# Antibody Fv substitutions against a LuxR-related regulator

The target is a LuxR C-terminal-related transcriptional regulator from Cohnella ginsengisoli.

Target sequence: MPSEPLTPREREVARRLVMGETNAQIGASLYMSEAAVKKHVNAMLSKYGLRNRTQLAARLLEKGAERLGH

Starting Fv (heavy chain HC and light chain LC, each numbered sequentially): VH: EVQLVQSGPELKKPGASVKVSCKASGYNSNAPIINWVRQAPGQGLEWMGWINMSTGMLTYADDFKGRFVFSLDTSVSTAYLQISSLKAEDTAVYYCERESVRSNWGQGTLVTVSS VL: DIQVTQSPSSLSASVGDRVTITCITSTDILSSLNWYQQKPGKVPKLLISGATNLVPGVPSRFSGSGSGTDFTLTISSLQPEDVATYYCLQSFLPLSTFGQGTKVEIK

Co-folded model of the target and the binder:
């Protein structure tokens, strides 16, 4: 479904996003700037062709196992 | 500095209920995910699930869907684990853990279920 | 759920020995694997996050490797204070699973 696989960094951010963390909280949890978090979220939105974070969270929970390259 | 302080040990009979608390102190709410982890005497760690202390969103591991309930009280920055219909096999130390790359663990709460 | 198989269940080694512990997952989890140390009578402590990232303050003799389904924790030169049980944790979305643990002892 995504145009390319998630990177390891995007996967870390994706886990936090689906757990309901805000970008600031994700940054605190991963020791990453809020700006870097936004870049990863935007990259994931682009890969899935989605418009917003709520759509991304829903898609990640539905498609988690399908995104793993196998 | 974040510290997780758990409630004291519990001695219960089969069929009773218990509620373990995990209070985040010195906390500024930047990392809101609390995991619950069980360790039966002499056994390994078992991941039970997580709760987001900011939103109340939660997930349980399959083996813990049923008698195990996570909850929170945001007014006192406290997460709870409630276990109903206690069985002898529920005897364990129960840990709360704040999920981050600088992982913080509570001291553990021993729950003993004995006739 | 994703199953995690950790091996060996226990080992005994001499001070200075190289020790390896492995975790194998039932599905590809990329690098979503942590390693924990639990010394006797203590709470667990995170050693390595994201399969390979050493947590600040953890001795450099600890290292993690692997991705996908096969992961290894290495202690390059075992020390007396490394007596503990070691656990891996897979943290793929949104669930997690611990390995069974590896008890490390000194001969």
């Amino acid at each position: 479904m995504p145009s390319e696989p998630l990177t390891p960094r995007e996967r870390e951010v994706a886990r936090r996003l689906v757990m309901g963390e805000t970008n600031a909280q994700i940054g605190a949890s991963l020791y990453m700037s809020e700006a870097a978090v936004k870049k990863h979220v935007n990259a994931m939105l682009s890969k899935y062709g989605l418009r917003n974070r709520t759509q991304l969270a829903a898609r990640l929970l539905e498609k988690g196992a399908e995104r793993l390259g196998h | 500095e974040v510290q997780l302080v758990q409630s004291g040990p519990e001695l219960k009979k089969p069929g009773a209920s218990v509620k373990v608390s995990c209070k985040a102190s010195g906390y500024n709410s930047n990392a809101p995910i609390i995991n619950w982890v069980r360790q039966a005497p002499g056994q390994g760690l078992e991941w039970m699930g997580w709760i987001n202390m900011s939103t109340g969103m939660l997930t349980y591991a399959d083996d813990f869907k049923g008698r195990f309930v996570f909850s929170l009280d945001t007014s006192v920055s406290t997460a709870y684990l409630q276990i109903s219909s206690l069985k002898a096999e529920d005897t364990a130390v129960y840990y709360c853990e704040r999920e981050s790359v600088r992982s913080n663990w509570g001291q553990g709460t021993l729950v003993t279920v004995s006739s | 759920d994703i199953q995690v198989t950790q091996s060996p269940s226990s080992l005994s080694a001499s001070v200075g020995d190289r020790v390896t512990i492995t975790c194998i997952t039932s599905t590809d989890i990329l690098s979503s694997l942590n390693w924990y140390q639990q010394k006797p009578g203590k709470v667990p402590k995170l050693l390595i996050s994201g399969a390979t990232n050493l947590v600040p303050g953890v001795p450099s003799r600890f290292s993690g490797s692997g991705s996908g389904t096969d992961f290894t924790l290495t202690i390059s030169s075992l020390q007396p204070e490394d007596v503990a049980t070691y656990y891996c944790l897979q943290s793929f979305l949104p669930l997690s699973t611990f390995g069974q643990g590896t008890k490390v002892e000194i001969k």

All structures and binding effects described here are computed and would need experimental testing.

## HC E99D

Should the binder carry HC E99D, its affinity is predicted to rise, and this mutant becomes the incumbent. In CDR-H3, Asp99 keeps the salt bridges to target Arg15 and Arg16 and the backbone hydrogen bond to Arg16, although it gives up the glutamate's packing against Arg16. HC Ser100 gains a hydrogen bond to the target Ser29 backbone, while LC Ser96 loses one to target Arg15. The shorter acid may seat the loop better without sacrificing charge pairing.

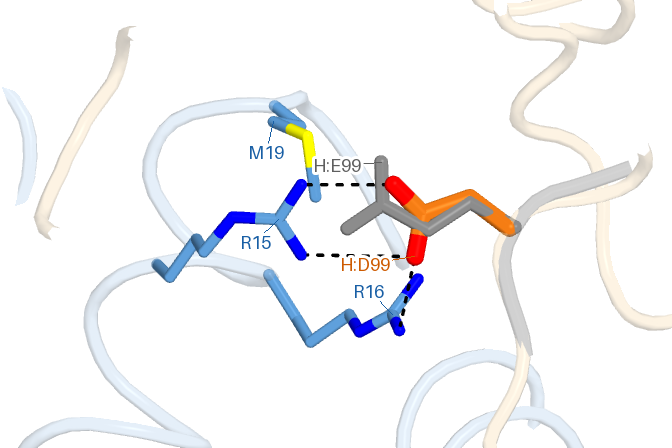
HC E99D is shown with target Arg15, Arg16 and Met19, with the old side chain gray, the new one orange and target residues blue. In every panel, a dashed line is a polar contact in that particular model; the description keeps to bonds found in a majority of the models.

## HC P32T/I33F

HC P32T/I33F is predicted to make binding much worse. In the incumbent's CDR-H1, Pro32 rests against target Glu21 and Gln25, and Ile33 against target Met19 and Glu21. The mutant cannot be placed reliably on the target. A loosened loop or crowding by the aromatic ring could be responsible.

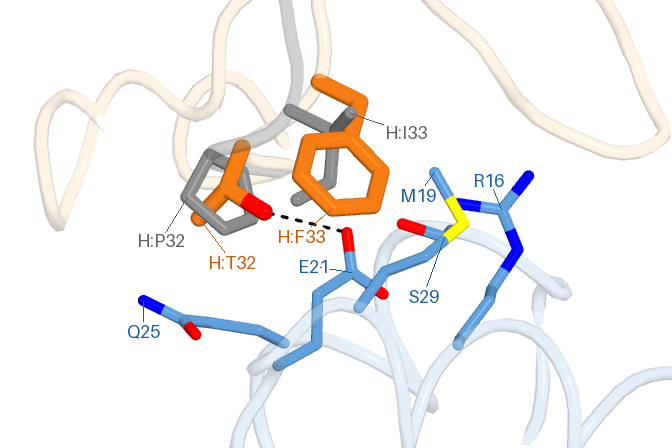
HC P32T/I33F is shown with target Arg16, Met19, Glu21, Gln25 and Ser29.

## HC S54D and LC S31T

In the HC S54D, LC S31T mutant, the modelled hold on the target is essentially unchanged, so the incumbent stays. Asp54 in CDR-H2 preserves the serine's hydrogen bond to target Gln25, and Thr31 in CDR-L1, like serine, only grazes target Pro8. LC Phe92 picks up target His70, with no evident benefit.

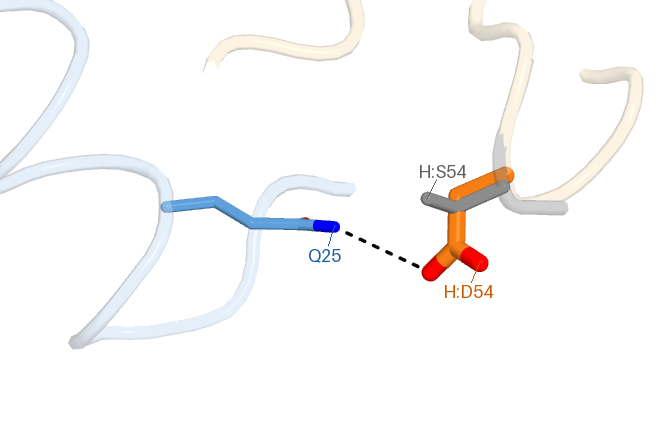
HC S54D is shown with target Gln25.

## HC D99R and LC F92N

With HC D99R and LC F92N, predicted affinity falls sharply. The model yields no trustworthy complex. The first substitution puts a positive charge where an acid paired with target Arg15 and Arg16, and the second removes a CDR-L3 ring that lay against target Arg11. Charge repulsion is a plausible cause, although neither substitution is tested alone.

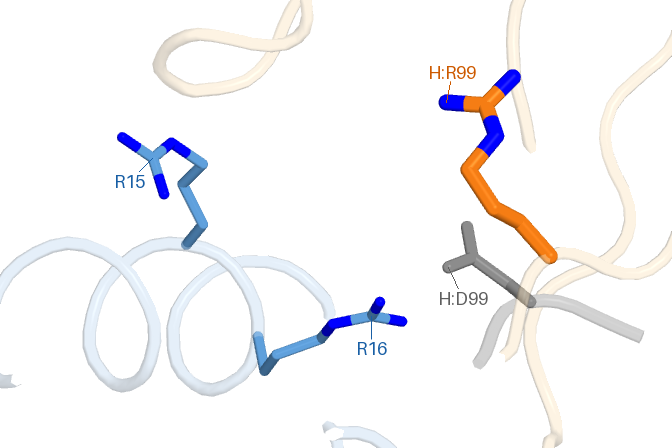
HC D99R is shown with target Arg15 and Arg16.

## HC S100G and LC L30T

Together, HC S100G and LC L30T are expected to make the binder bind less well. Glycine lacks the hydroxyl that bonded to the target Ser29 backbone and makes only marginal contact with target Arg16 and Ser29. HC Asp99 also loses its backbone hydrogen bond to target Arg16. LC Thr30 still meets target Arg11, as leucine did, so the visible losses lie in CDR-H3, though the smaller LC side chain may contribute.

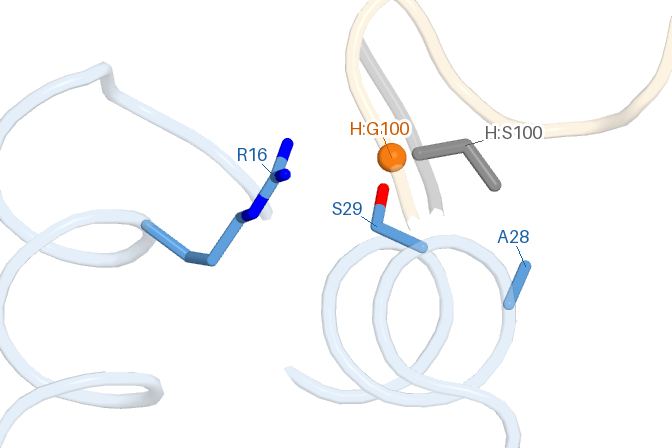
HC S100G is shown with target Arg16, Ala28 and Ser29.

## HC D99E and LC I29D

The HC D99E, LC I29D mutant has about the same predicted grip as the incumbent and is not retained. Glu99 keeps the salt bridges and regains packing against target Arg16. In CDR-L1, Asp29 forms a salt bridge with target Arg67, where isoleucine had no consistent partner. LC Leu30 shifts from target Arg11 to Lys63, and LC Phe92 reaches target Gly64 and takes over from LC Ser91 in hydrogen bonding to target Arg15. These changes may offset the return to the less favored glutamate.

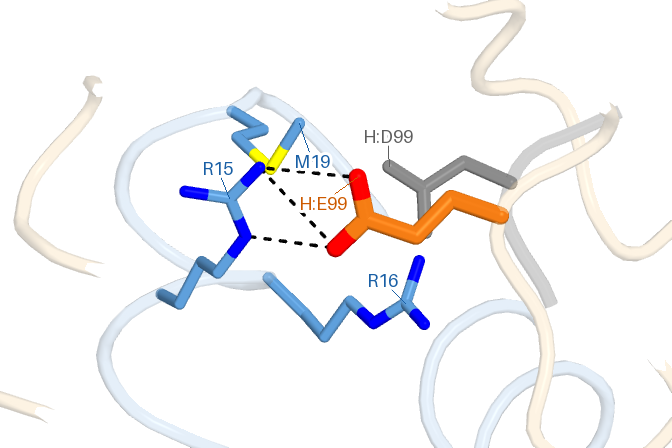
HC D99E is shown with target Arg15, Arg16 and Met19.

## HC N28I/S100L

Should the binder carry HC N28I/S100L, its computed affinity drops steeply. Neither residue at CDR-H1 position 28 engages the target consistently. Leu100 still touches target Ser29 but cannot hydrogen bond to its backbone through the side chain, and LC Phe92 gains contact with target Leu68. As with glycine, losing the hydroxyl may matter, but an indirect effect of Ile28 cannot be excluded.

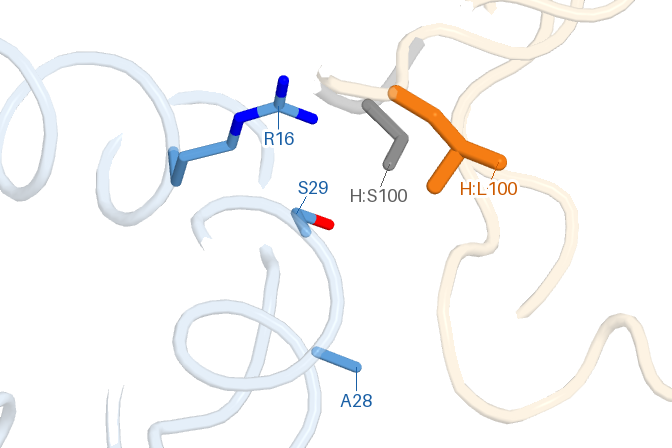
HC S100L is shown with target Arg16, Ala28 and Ser29.

## HC W50L/R102I

HC W50L/R102I is predicted to weaken binding greatly. Leu50 in CDR-H2 still contacts target Met19, and Ile102 in CDR-H3 still contacts target Tyr31, so the contacts alone do not explain the result. Both replacements are smaller and may cover their partners less well.

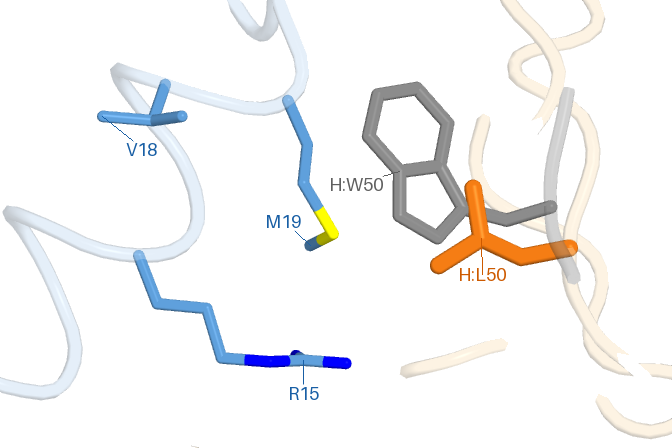
HC W50L is shown with target Arg15, Val18 and Met19.

## LC F92V

In the LC F92V mutant, the predicted hold is about the same, and the incumbent stands. Valine touches target Leu68, whereas phenylalanine lay against target Arg11. The ring therefore appears dispensable in this background.

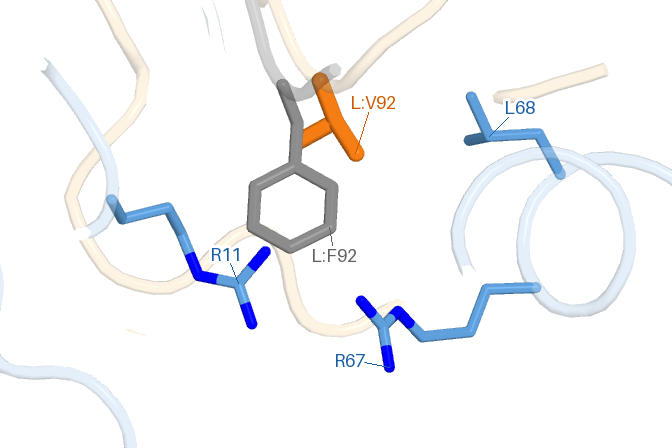
LC F92V is shown with target Arg11, Arg67 and Leu68.

## LC I29F/S31T

With LC I29F/S31T, affinity is expected to increase, making this mutant the incumbent. Unlike isoleucine, Phe29 reaches target Lys63 and Arg67, whose long side chains offer surface for packing. Residue 31 exchanges a glancing contact with target Pro8 for a backbone hydrogen bond to target Arg11. LC Leu30, Ser32 and Phe92 gain contacts with target Leu6, Glu12 and Gly64, respectively, while LC Ser91 loses its bond to target Arg15. The gain may reflect a resettling of CDR-L1 and cannot be assigned to either substitution alone.

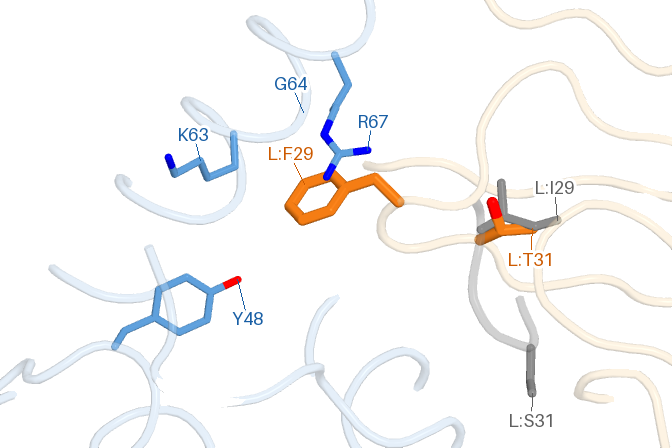
LC I29F/S31T is shown with target Tyr48, Lys63, Gly64 and Arg67, with the old binder superimposed on the new pose.

## HC V101P

HC V101P makes the binder bind worse in the model. Val101 forms a main-chain hydrogen bond with the target Ser29 backbone and contacts target Leu30. Proline, which has no amide hydrogen, instead simply rests against target Ser29 and Tyr31. HC Ser100 loses target Ser29, and the backbone bond to target Arg16 passes from HC Asp99 to Ser100. HC Arg102 gains a bond to the target Ala28 backbone, apparently too little to compensate for the disturbed loop.

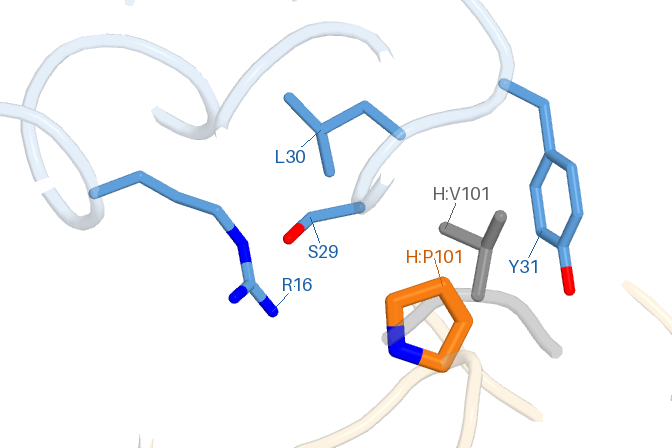
HC V101P is shown with target Arg16, Ser29, Leu30 and Tyr31.

## LC F92Y

In the LC F92Y mutant, the computed hold barely changes, and the substitution is not kept. Phe92 now lies against target Gly64, Arg67 and Leu68. Tyrosine retains Gly64 and Leu68, its hydroxyl finds no evident partner, and LC Leu30 loses target Leu6. The position again appears tolerant.

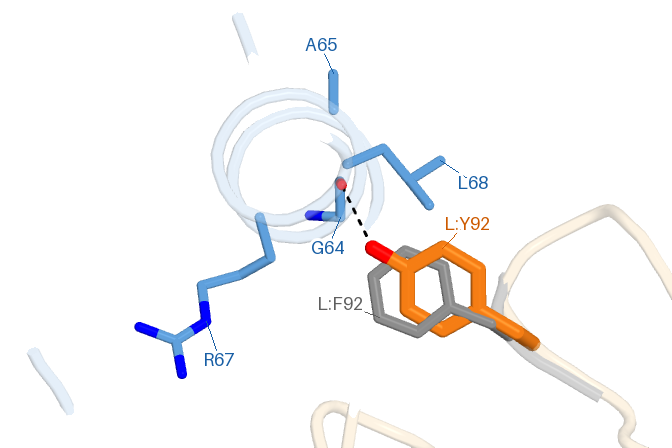
LC F92Y is shown with target Gly64, Ala65, Arg67 and Leu68.

## HC P32S/N52I

Should the binder carry HC P32S/N52I, a large loss of affinity is predicted. Ser32 gives up the proline's contacts with target Glu21 and Gln25. In CDR-H2, Asn52 hydrogen bonds to the backbone of target Met19 and Gly20, whereas nonpolar Ile52 only brushes Met19. HC Met57 also loses target Met19, HC Ser100 its bond to target Ser29, and LC Leu30 its contact with target Leu6. Either substitution could underlie this broad loosening.

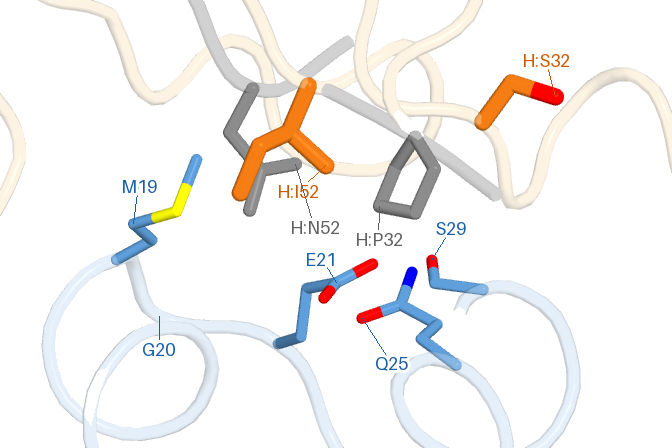
HC P32S/N52I is shown with target Met19, Gly20, Glu21, Gln25 and Ser29.

## LC F29N

LC F29N leaves predicted binding much as it was, so Phe29 remains. Asparagine keeps contact with target Arg67 but not Lys63. The earlier gain from LC I29F/S31T thus seems not to require an aromatic ring here.

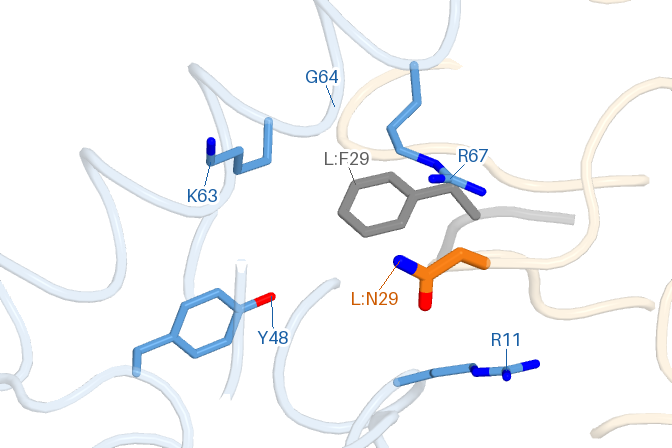
LC F29N is shown with target Arg11, Tyr48, Lys63, Gly64 and Arg67.

## LC S32I/P94I

In the LC S32I/P94I mutant, the predicted hold is stronger, and both substitutions are retained. In CDR-L1, Ile32 trades the serine's hydrogen bond to target Glu12 for packing against target Arg11, Glu12 and Arg15. In CDR-L3, Ile94 contacts target Val18, whereas proline touched target Leu61, and LC Leu93 loses target Arg15. Better nonpolar burial along this helix may explain the gain, although the two contributions are not separated.

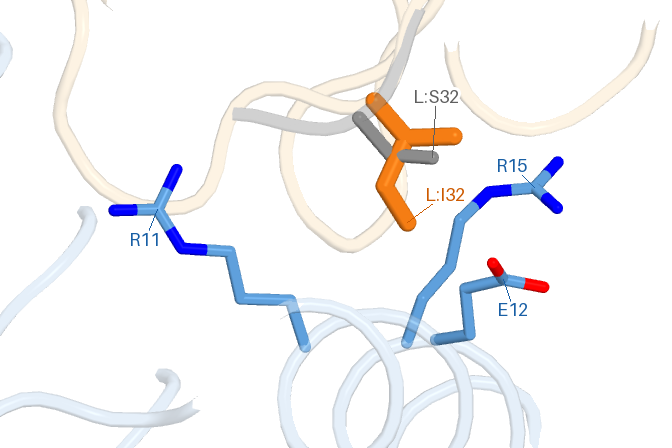
LC S32I is shown with target Arg11, Glu12 and Arg15.

## Final design and target preferences

The best design carries HC E99D and LC I29F/S31T/S32I/P94I. It is predicted, with a confidently modelled interface, to bind far better than the starting Fv.

Final sequence: VH: EVQLVQSGPELKKPGASVKVSCKASGYNSNAPIINWVRQAPGQGLEWMGWINMSTGMLTYADDFKGRFVFSLDTSVSTAYLQISSLKAEDTAVYYCERDSVRSNWGQGTLVTVSS VL: DIQVTQSPSSLSASVGDRVTITCITSTDFLTILNWYQQKPGKVPKLLISGATNLVPGVPSRFSGSGSGTDFTLTISSLQPEDVATYYCLQSFLILSTFGQGTKVEIK

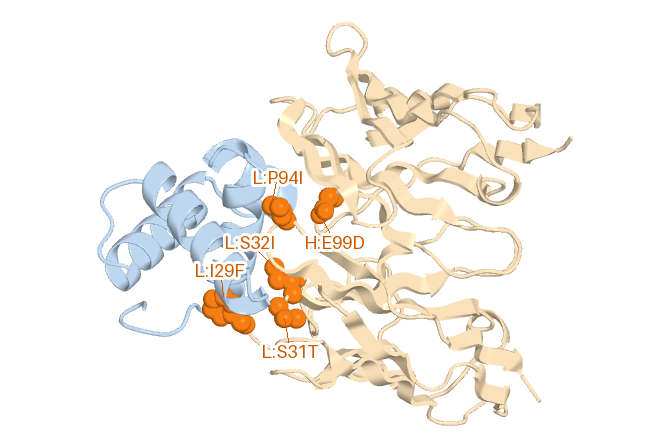
The final complex is shown with the target pale blue, the binder pale orange and side chains that differ from the start as orange spheres.

The predictions favor an acid at HC 99, preferably aspartate, facing target Arg15 and Arg16. They also favor a small hydroxyl side chain at HC 100 and a residue with a free backbone amide at HC 101, both bonding to the target Ser29 backbone. HC Pro32, Ile33, Trp50 and Asn52 around target Met19 to Gln25, and HC Arg102 against target Tyr31, are best preserved, although they are changed only in pairs.

The light chain offers more latitude. The predictions favor isoleucines together at LC 32 and 94, covering target Arg11, Glu12, Arg15 and Val18. With LC Thr31 present, phenylalanine or asparagine serves at LC 29 near target Arg67, and LC 92 accepts phenylalanine, valine or tyrosine in the backgrounds tested.

The models argue against proline at HC 101 and, on the evidence of double mutants, against a positive charge at HC 99 or removal of the hydrogen-bonding side chains at HC 52 and 100.